# Editing a minibinder against an NlpC/P60 family protein

The target, an NlpC/P60 family protein from Enterobacterales: MNVIAPCGVEIPLEGRAYAFGVFDCWTLCRDYLKREFGVNMDLCAHLHVPNWWNGDKDILSDNFESQGLVKMPHGTEPKKGDLFFMKIGAKMPDHCAVYVGDNLILHHQTNRLSSKAIYGGMYRKCTVHHLRHRDLL

The starting binder, 69 residues long: MKERRRVTVEVKNFDPKKDMPEVGRIVDKGSKALRAEGFVPTEINWYPVPSEDGSKRVALRVEYEKELN

This is the structural model for those sequences.
Amino acid sequence: MNVIAPCGVEIPLEGRAYAFGVFDCWTLCRDYLKREFGVNMDLCAHLHVPNWWNGDKDILSDNFESQGLVKMPHGTEPKKGDLFFMKIGAKMPDHCAVYVGDNLILHHQTNRLSSKAIYGGMYRKCTVHHLRHRDLL
Amino acid sequence: MKERRRVTVEVKNFDPKKDMPEVGRIVDKGSKALRAEGFVPTEINWYPVPSEDGSKRVALRVEYEKELN
């Protein structure tokens, strides 16, 4: 079964339908950093394995350095392109978002359209790692 | 040794606001089927498809791999 997608139009960052491992929280952040800053990160097989999200191991936190991400000191002011790894409803961090300026994050929740949200309240409270790519330091 | 699979989605005159929901649904359906068989996505590429009439035609291609013993 084949369906056609366009020439000359970039993949949208907002309004993405969810498709695990293709259009999800990680791939959205990866695509943002590539598009906005030319930063390259892997798709990472660990992030695309369903059991990973429900396991006892903090796979997101154990793998961010391999992608060039550096943990920022507590209290660092968010900058465009920063990533936030969040613990929303699992034992371990299960969500990531990218800061896009103006106190907004761009993120892609499971089975929802990707969207912007105000980076405050619950999202700040749920953030366990504030990360910045090495090339953006 | 790896086994490979592919999901391809092509769209003529793609309008992201109108077309991304359907593109996503097709990819998600294909991805779920492949994941149930042990495949994971390893590449996500967009590329132009030649068109005689100047229309914009692009393909989304997702490559999947599964390790074999």

The site was a largely nonpolar stretch of strands and loops. The binder's first helix lay against target Pro12, Ala19 and Phe20, its second strand met target Cys7, Ile11 and Leu43, and helix and sheet converged on target Val22 and Phe23. All structures and binding outcomes were computed, and none was measured.

## Trial 1: Ile44Thr

The predicted change in binding for Ile44Thr was negligible. On the second strand, isoleucine had rested against target Val22 and Leu43, whereas the smaller, more polar threonine kept only Leu43. The binder shifted and its Pro41 reached target Leu47, perhaps compensating. The starting binder remained the parent sequence.

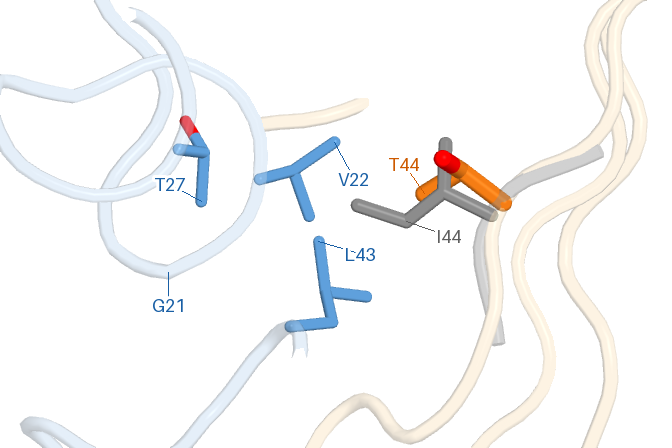
Ile44Thr, with the old side chain in gray, the new in orange, and target Gly21, Val22, Thr27 and Leu43 in blue. Throughout, dashed lines are the polar contacts of just the one model drawn; the text goes by what most predictions agree on, which may be fewer bonds.

## Trial 2: Phe14Trp

Phe14Trp in the binder was expected to raise affinity greatly. The loop phenylalanine had only grazed target Val9, but tryptophan settled against it and hydrogen-bonded to the backbone of target Glu10. The binder shifted, bringing its Pro16 against Glu10 too. Indole offers a broader surface and an NH donor, which plausibly suited this target strand. The edit was kept.

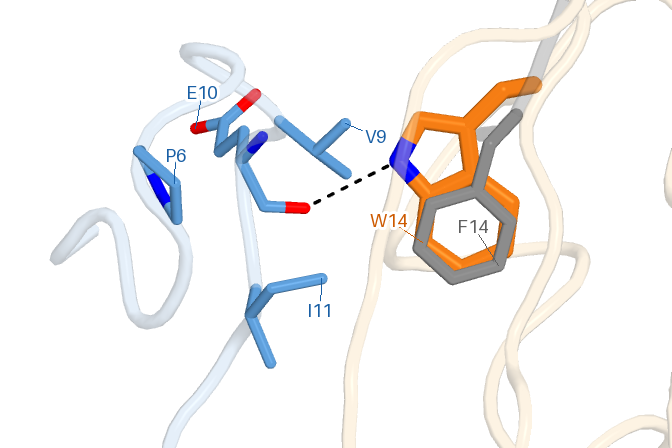
Phe14Trp beside target Pro6, Val9, Glu10 and Ile11.

## Trial 3: Val58Leu

Following Val58Leu, the binder was predicted to bind about as strongly as before. Both aliphatic side chains reached target Val9 from the third strand. Binder Arg35 lost a hydrogen bond to the backbone of target Phe20, with no evident net cost. Valine stayed.

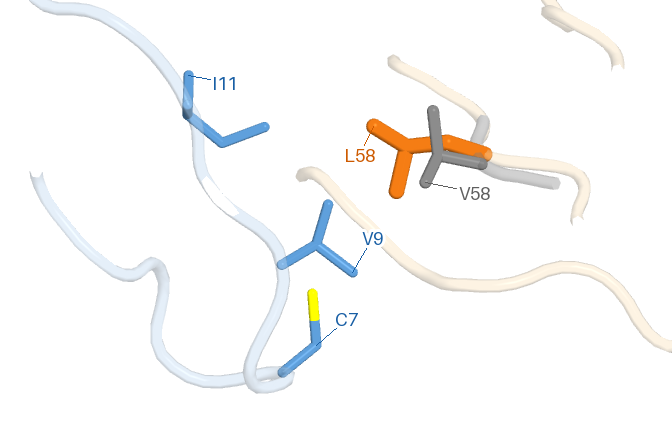
Val58Leu near target Cys7, Val9 and Ile11.

## Trial 4: Arg25Ala

Relative to the parent sequence, Arg25Ala was predicted to bind worse and was dropped. This helix position only brushed target Ala17 with either side chain, so the contacts did not explain the loss.

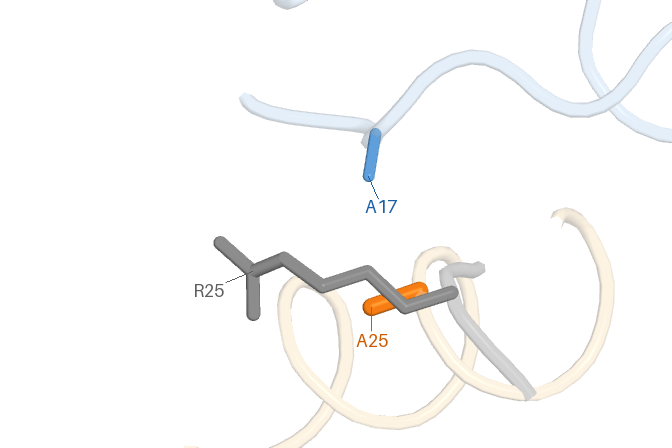
Arg25Ala near target Ala17.

## Trial 5: Pro21Gln

According to the structural model, Pro21Gln left binding essentially unaffected. The helix proline had skimmed target Gly15, Ala17 and Leu113. The longer glutamine made fuller contact with Leu113, to no clear benefit, and was not kept.

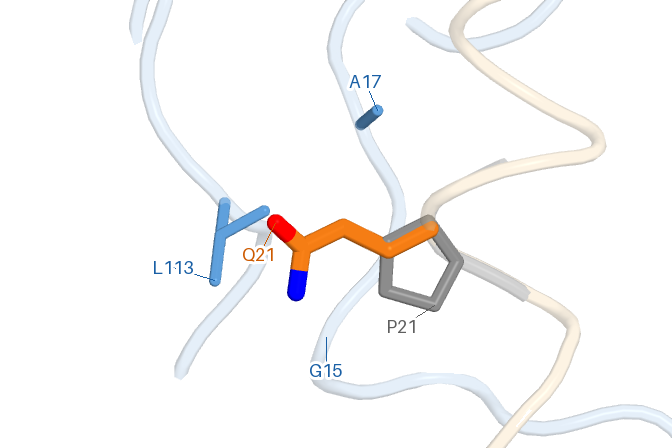
Pro21Gln beside target Gly15, Ala17 and Leu113.

## Trial 6: Tyr47Phe + Pro48Arg

The computed effect of Tyr47Phe + Pro48Arg was an increase in binding, and both second-strand edits were kept. Removing the hydroxyl at position 47 left its slight contact with target Cys7 and Val9 unchanged. Proline had rested on Cys7, while arginine only skirted target Cys7, Gly8 and Val9. Binder Pro41 also gained target Ala45. These contacts did not reveal which edit mattered.

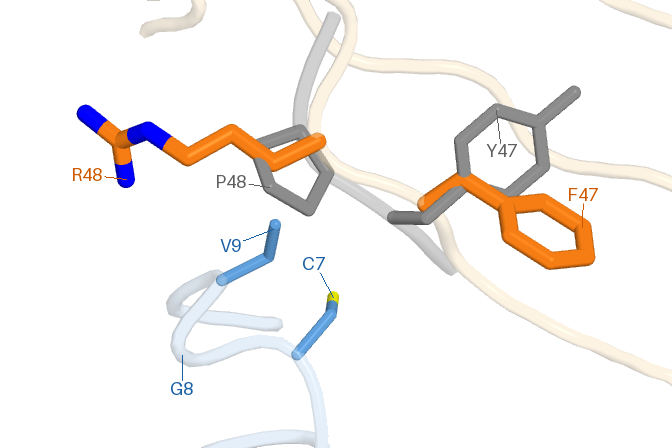
Tyr47Phe + Pro48Arg beside target Cys7, Gly8 and Val9.

## Trial 7: Val11Thr

Val11Thr was expected to lower affinity and was discarded. Neither residue at this first-strand position consistently touched the target, although binder Trp46 gained contact with target Phe23. Replacing a methyl with a hydroxyl may have disturbed the binder's own packing.

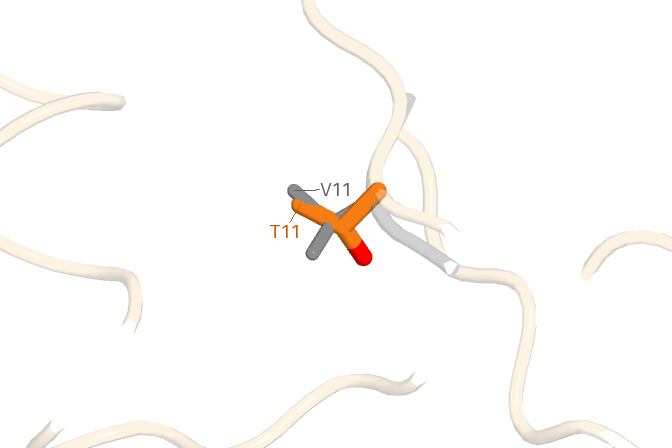
Val11Thr, with no target residue close enough to draw.

## Trial 8: Asp28Ala + Pro41Ala

Following Asp28Ala + Pro41Ala, the binder was predicted to bind more weakly. Helix position 28 still lay against target Ala19. On the second strand, position 41 exchanged proline's packing against target Gly21, Val22 and Ala45 for a backbone hydrogen bond to target His48. The trial did not separate the edits, and neither was kept.

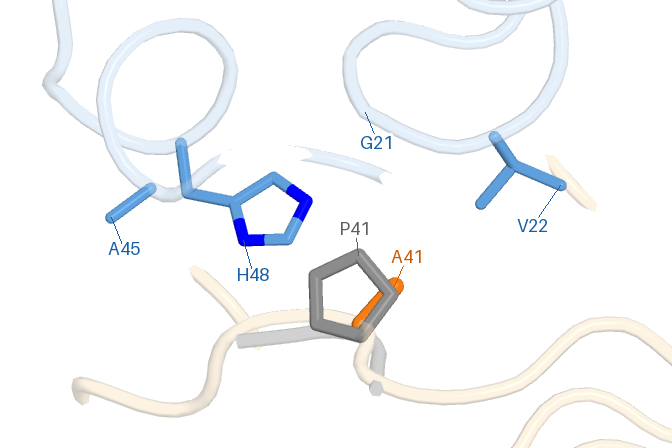
Pro41Ala near target Gly21, Val22, Ala45 and His48.

## Trial 9: Pro41Ala

Relative to the parent sequence, Pro41Ala alone was predicted to bind about the same, although alanine only grazed target Gly21, Val22, Leu43 and Ala45. This suggested that the preceding loss involved Asp28Ala or the combination. Proline stayed.

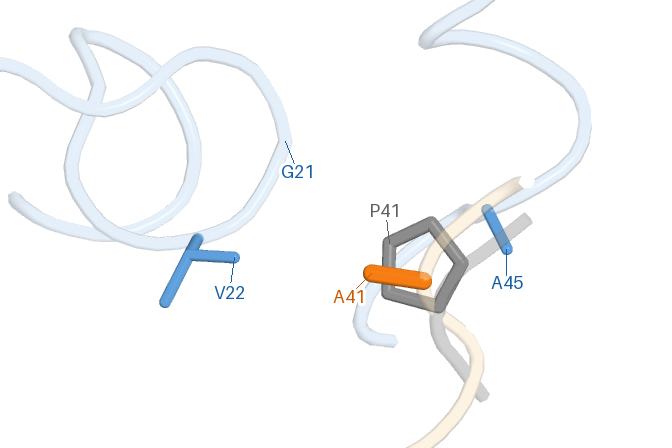
Pro41Ala near target Gly21, Val22 and Ala45.

## Trial 10: Val58Trp

According to the structural model, Val58Trp decreased binding. The third-strand side chain moved from target Val9 to Ile11, and binder Trp14 also lost its hold on Val9. Since leucine had been tolerated, the much larger indole probably crowded this patch. The edit was dropped.

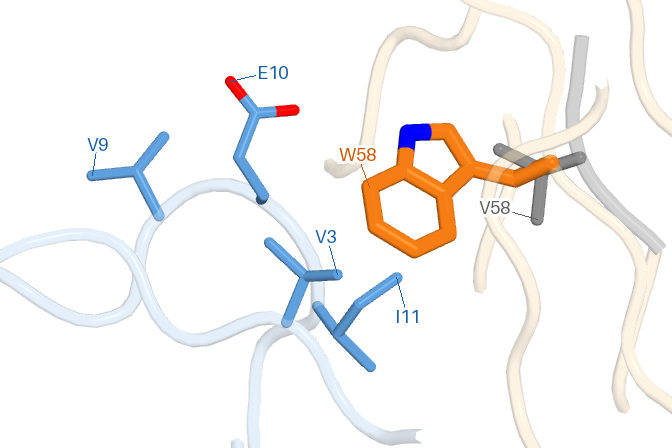
Val58Trp among target Val3, Val9, Glu10 and Ile11.

## Trial 11: Arg25Leu + Arg35Met

The predicted change for Arg25Leu + Arg35Met was negligible. Leucine met target Ala17 more fully than arginine had, and methionine preserved the contact with target Phe20. Nonpolar chains could apparently stand in for these two helix arginines, but neither edit was adopted.

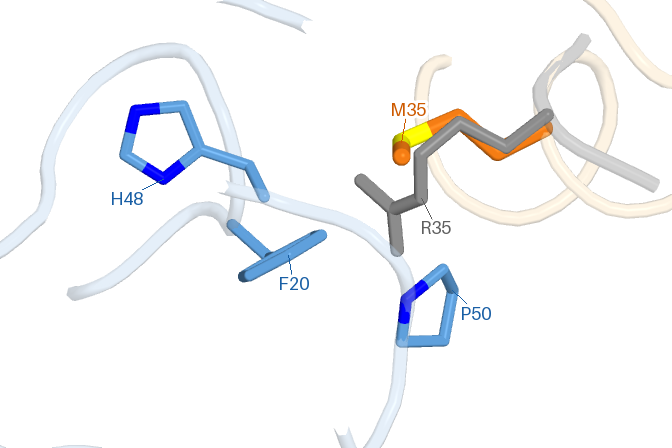
Arg35Met beside target Phe20, His48 and Pro50.

## Trial 12: Lys17His

Lys17His was expected to leave affinity intact. Neither side chain at this helix position made lasting contact with the target, which probably explained the tolerance. Lysine stayed.

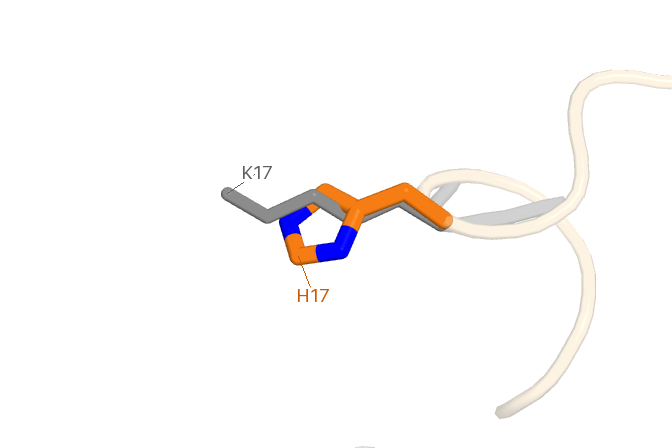
Lys17His, with no target residue near enough to show.

## Trial 13: Val40Ile

Following Val40Ile, modelled binding was about as strong as before. The second-strand valine had brushed target Ala45 and His46, and isoleucine brushed only Ala45. The extra carbon found no firm contact and was not retained.

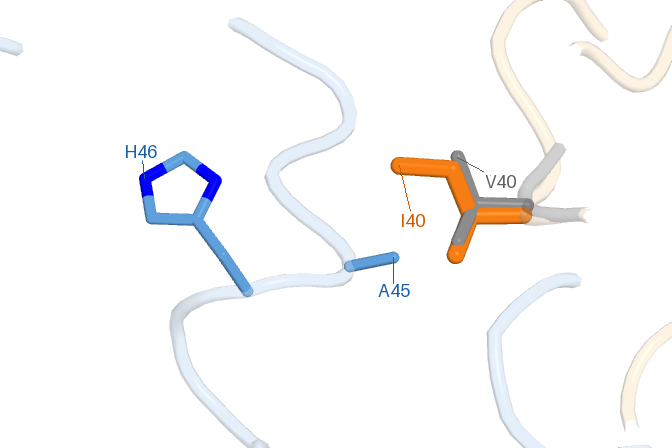
Val40Ile near target Ala45 and His46.

## Trial 14: Ile26Gln

Relative to the parent sequence, Ile26Gln was predicted to bind better and was carried forward. Neither residue steadily touched the target, so the contacts offered no explanation. Glutamine, polar and unbranched at its beta carbon, may have suited the binder's helix better.

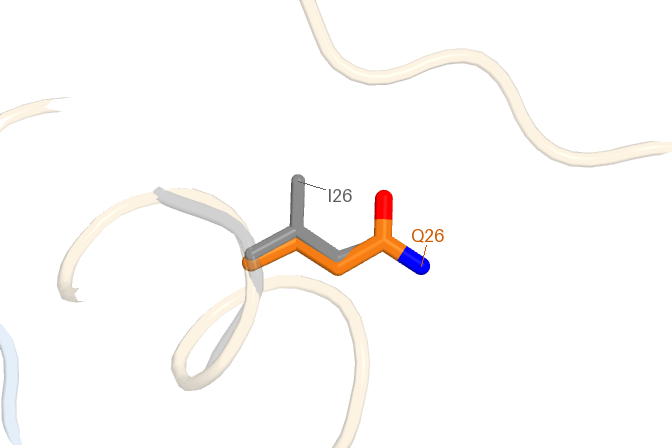
Ile26Gln, with no target residue within drawing range.

## Trial 15: Leu60Phe

According to the structural model, Leu60Phe decreased binding. The third-strand leucine had met target Phe23, whereas phenylalanine met target Ile11. Binder Val27 picked up Phe23, but binder Trp14 and Pro16 lost their packing against target Val9 and Glu10, respectively. Binder Arg48 also lost a hydrogen bond that it had by then formed to the backbone of target Cys7. The rigid ring seemed to unsettle the wider interface, and leucine stayed.

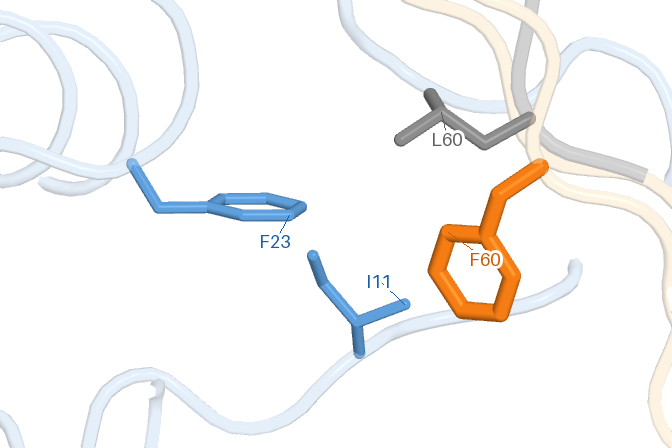
Leu60Phe beside target Ile11 and Phe23.

## Trial 16: Pro21Asn

The computed effect of Pro21Asn was a decrease in binding, and it was discarded. Both residues only skimmed target Gly15, Ala17 and Leu113. Since glutamine had been tolerated, asparagine's poorer fit to helices was a possible cause that the contacts could not confirm.

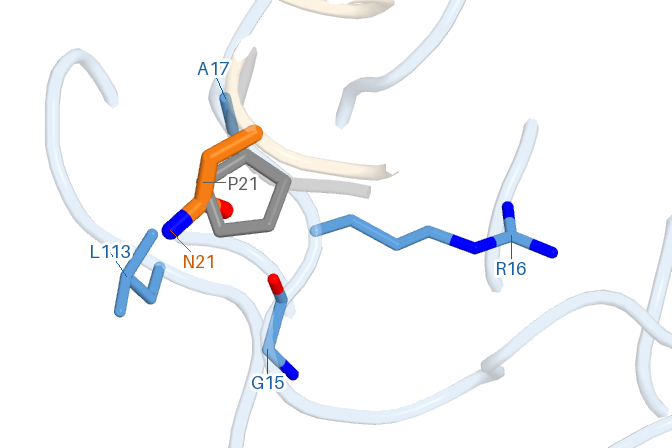
Pro21Asn near target Gly15, Arg16, Ala17 and Leu113.

## Trial 17: Asp28Ala + Pro41Ala

Asp28Ala + Pro41Ala, repeated with Gln26 present, was expected to leave affinity about the same. Binder Ala28 kept target Ala19, while Ala41 replaced proline's packing against target Gly21 and Val22 with glancing contacts there and at Leu43 and Cys44. The earlier penalty may have depended on the background or reflected variation between predictions. The pair was not kept.

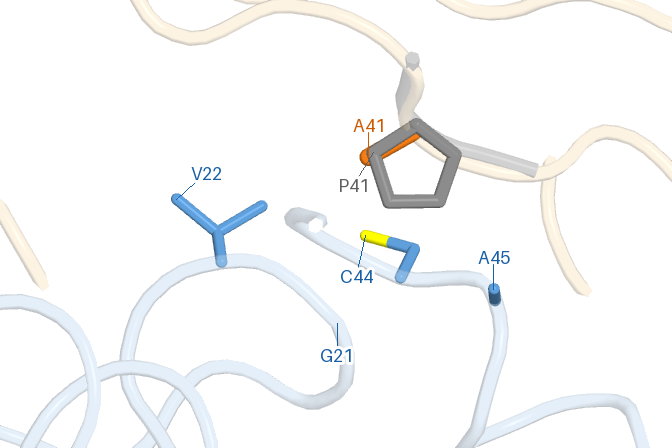
Pro41Ala near target Gly21, Val22, Cys44 and Ala45.

## Trial 18: Trp14Tyr + Thr42Ile

Following Trp14Tyr + Thr42Ile, the binder was predicted to bind more weakly. Tyrosine preserved the loop's contact with target Val9 and its hydrogen bond to the Glu10 backbone, and strand position 42 still only grazed target Leu43. Binder Pro21 and Trp46 even gained target Leu113 and Val9, respectively. The contacts neither explained the loss nor singled out an edit, and both were dropped.

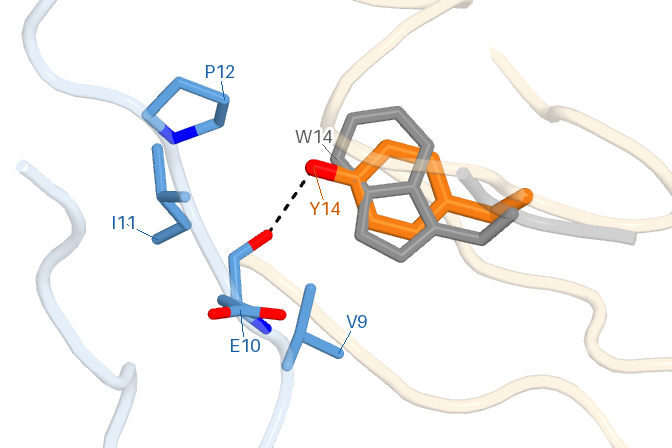
Trp14Tyr beside target Val9, Glu10, Ile11 and Pro12.

## Trial 19: Phe47Tyr

Relative to the parent sequence, Phe47Tyr was predicted to bind about the same. Either ring lightly touched target Cys7 and Val9. This neutral reversal pointed to Pro48Arg as the likelier source of the gain in trial 6. Phenylalanine stayed.

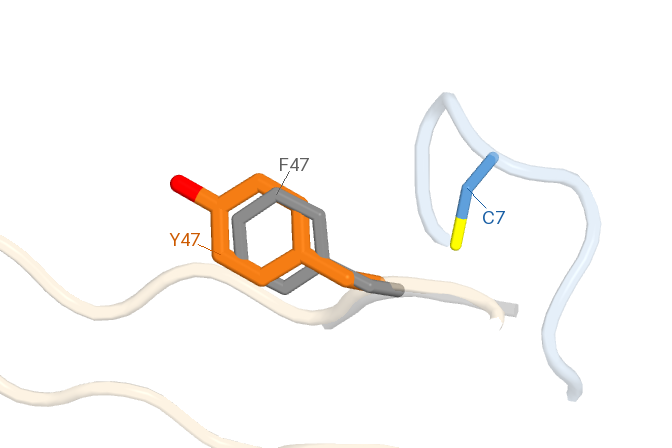
Phe47Tyr near target Cys7.

## The final design

The best design carried Phe14Trp + Ile26Gln + Tyr47Phe + Pro48Arg. Its interface was modelled with confidence, and it was predicted to bind far better than the starting binder.

Its sequence: MKERRRVTVEVKNWDPKKDMPEVGRQVDKGSKALRAEGFVPTEINWFRVPSEDGSKRVALRVEYEKELN

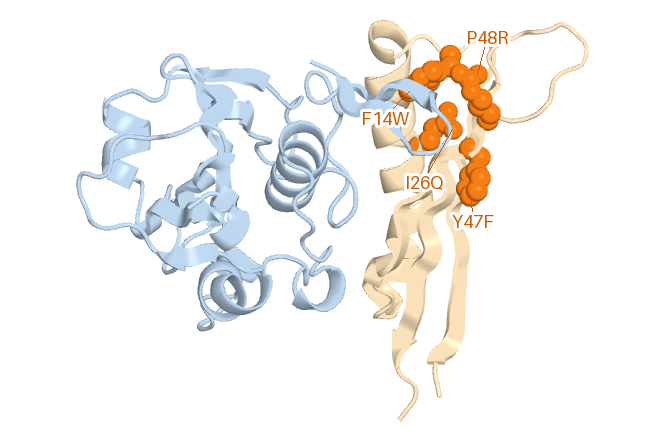
The final complex, with the target in pale blue, the binder in pale orange and the changed side chains as orange spheres.

## What the target wanted from a binder

The predictions most strongly favored tryptophan at binder position 14, covering target Val9 and hydrogen-bonding to the Glu10 backbone. They also favored glutamine at 26, which had no steady target contact, and probably arginine at 48, which bonded to the target Cys7 backbone in the final model.

Nonpolar packing carried much of the remaining interface. Binder Pro16, Met20 and Trp46 covered the target strand around Ile11 and Pro12, while binder Val27, Ile44 and Val62 surrounded target Val22, although of these only position 44 was edited. Positions 35, 41 and 44 tolerated the substitutions tried, apart from one paired trial involving Pro41Ala.

On the third strand, the predictions favored aliphatic side chains, valine or leucine at 58 and leucine at 60, over bulky aromatics that cost Trp14 its packing. They also argued against threonine at 11, asparagine at 21 and alanine at 25, even though those residues made little or no contact with the target.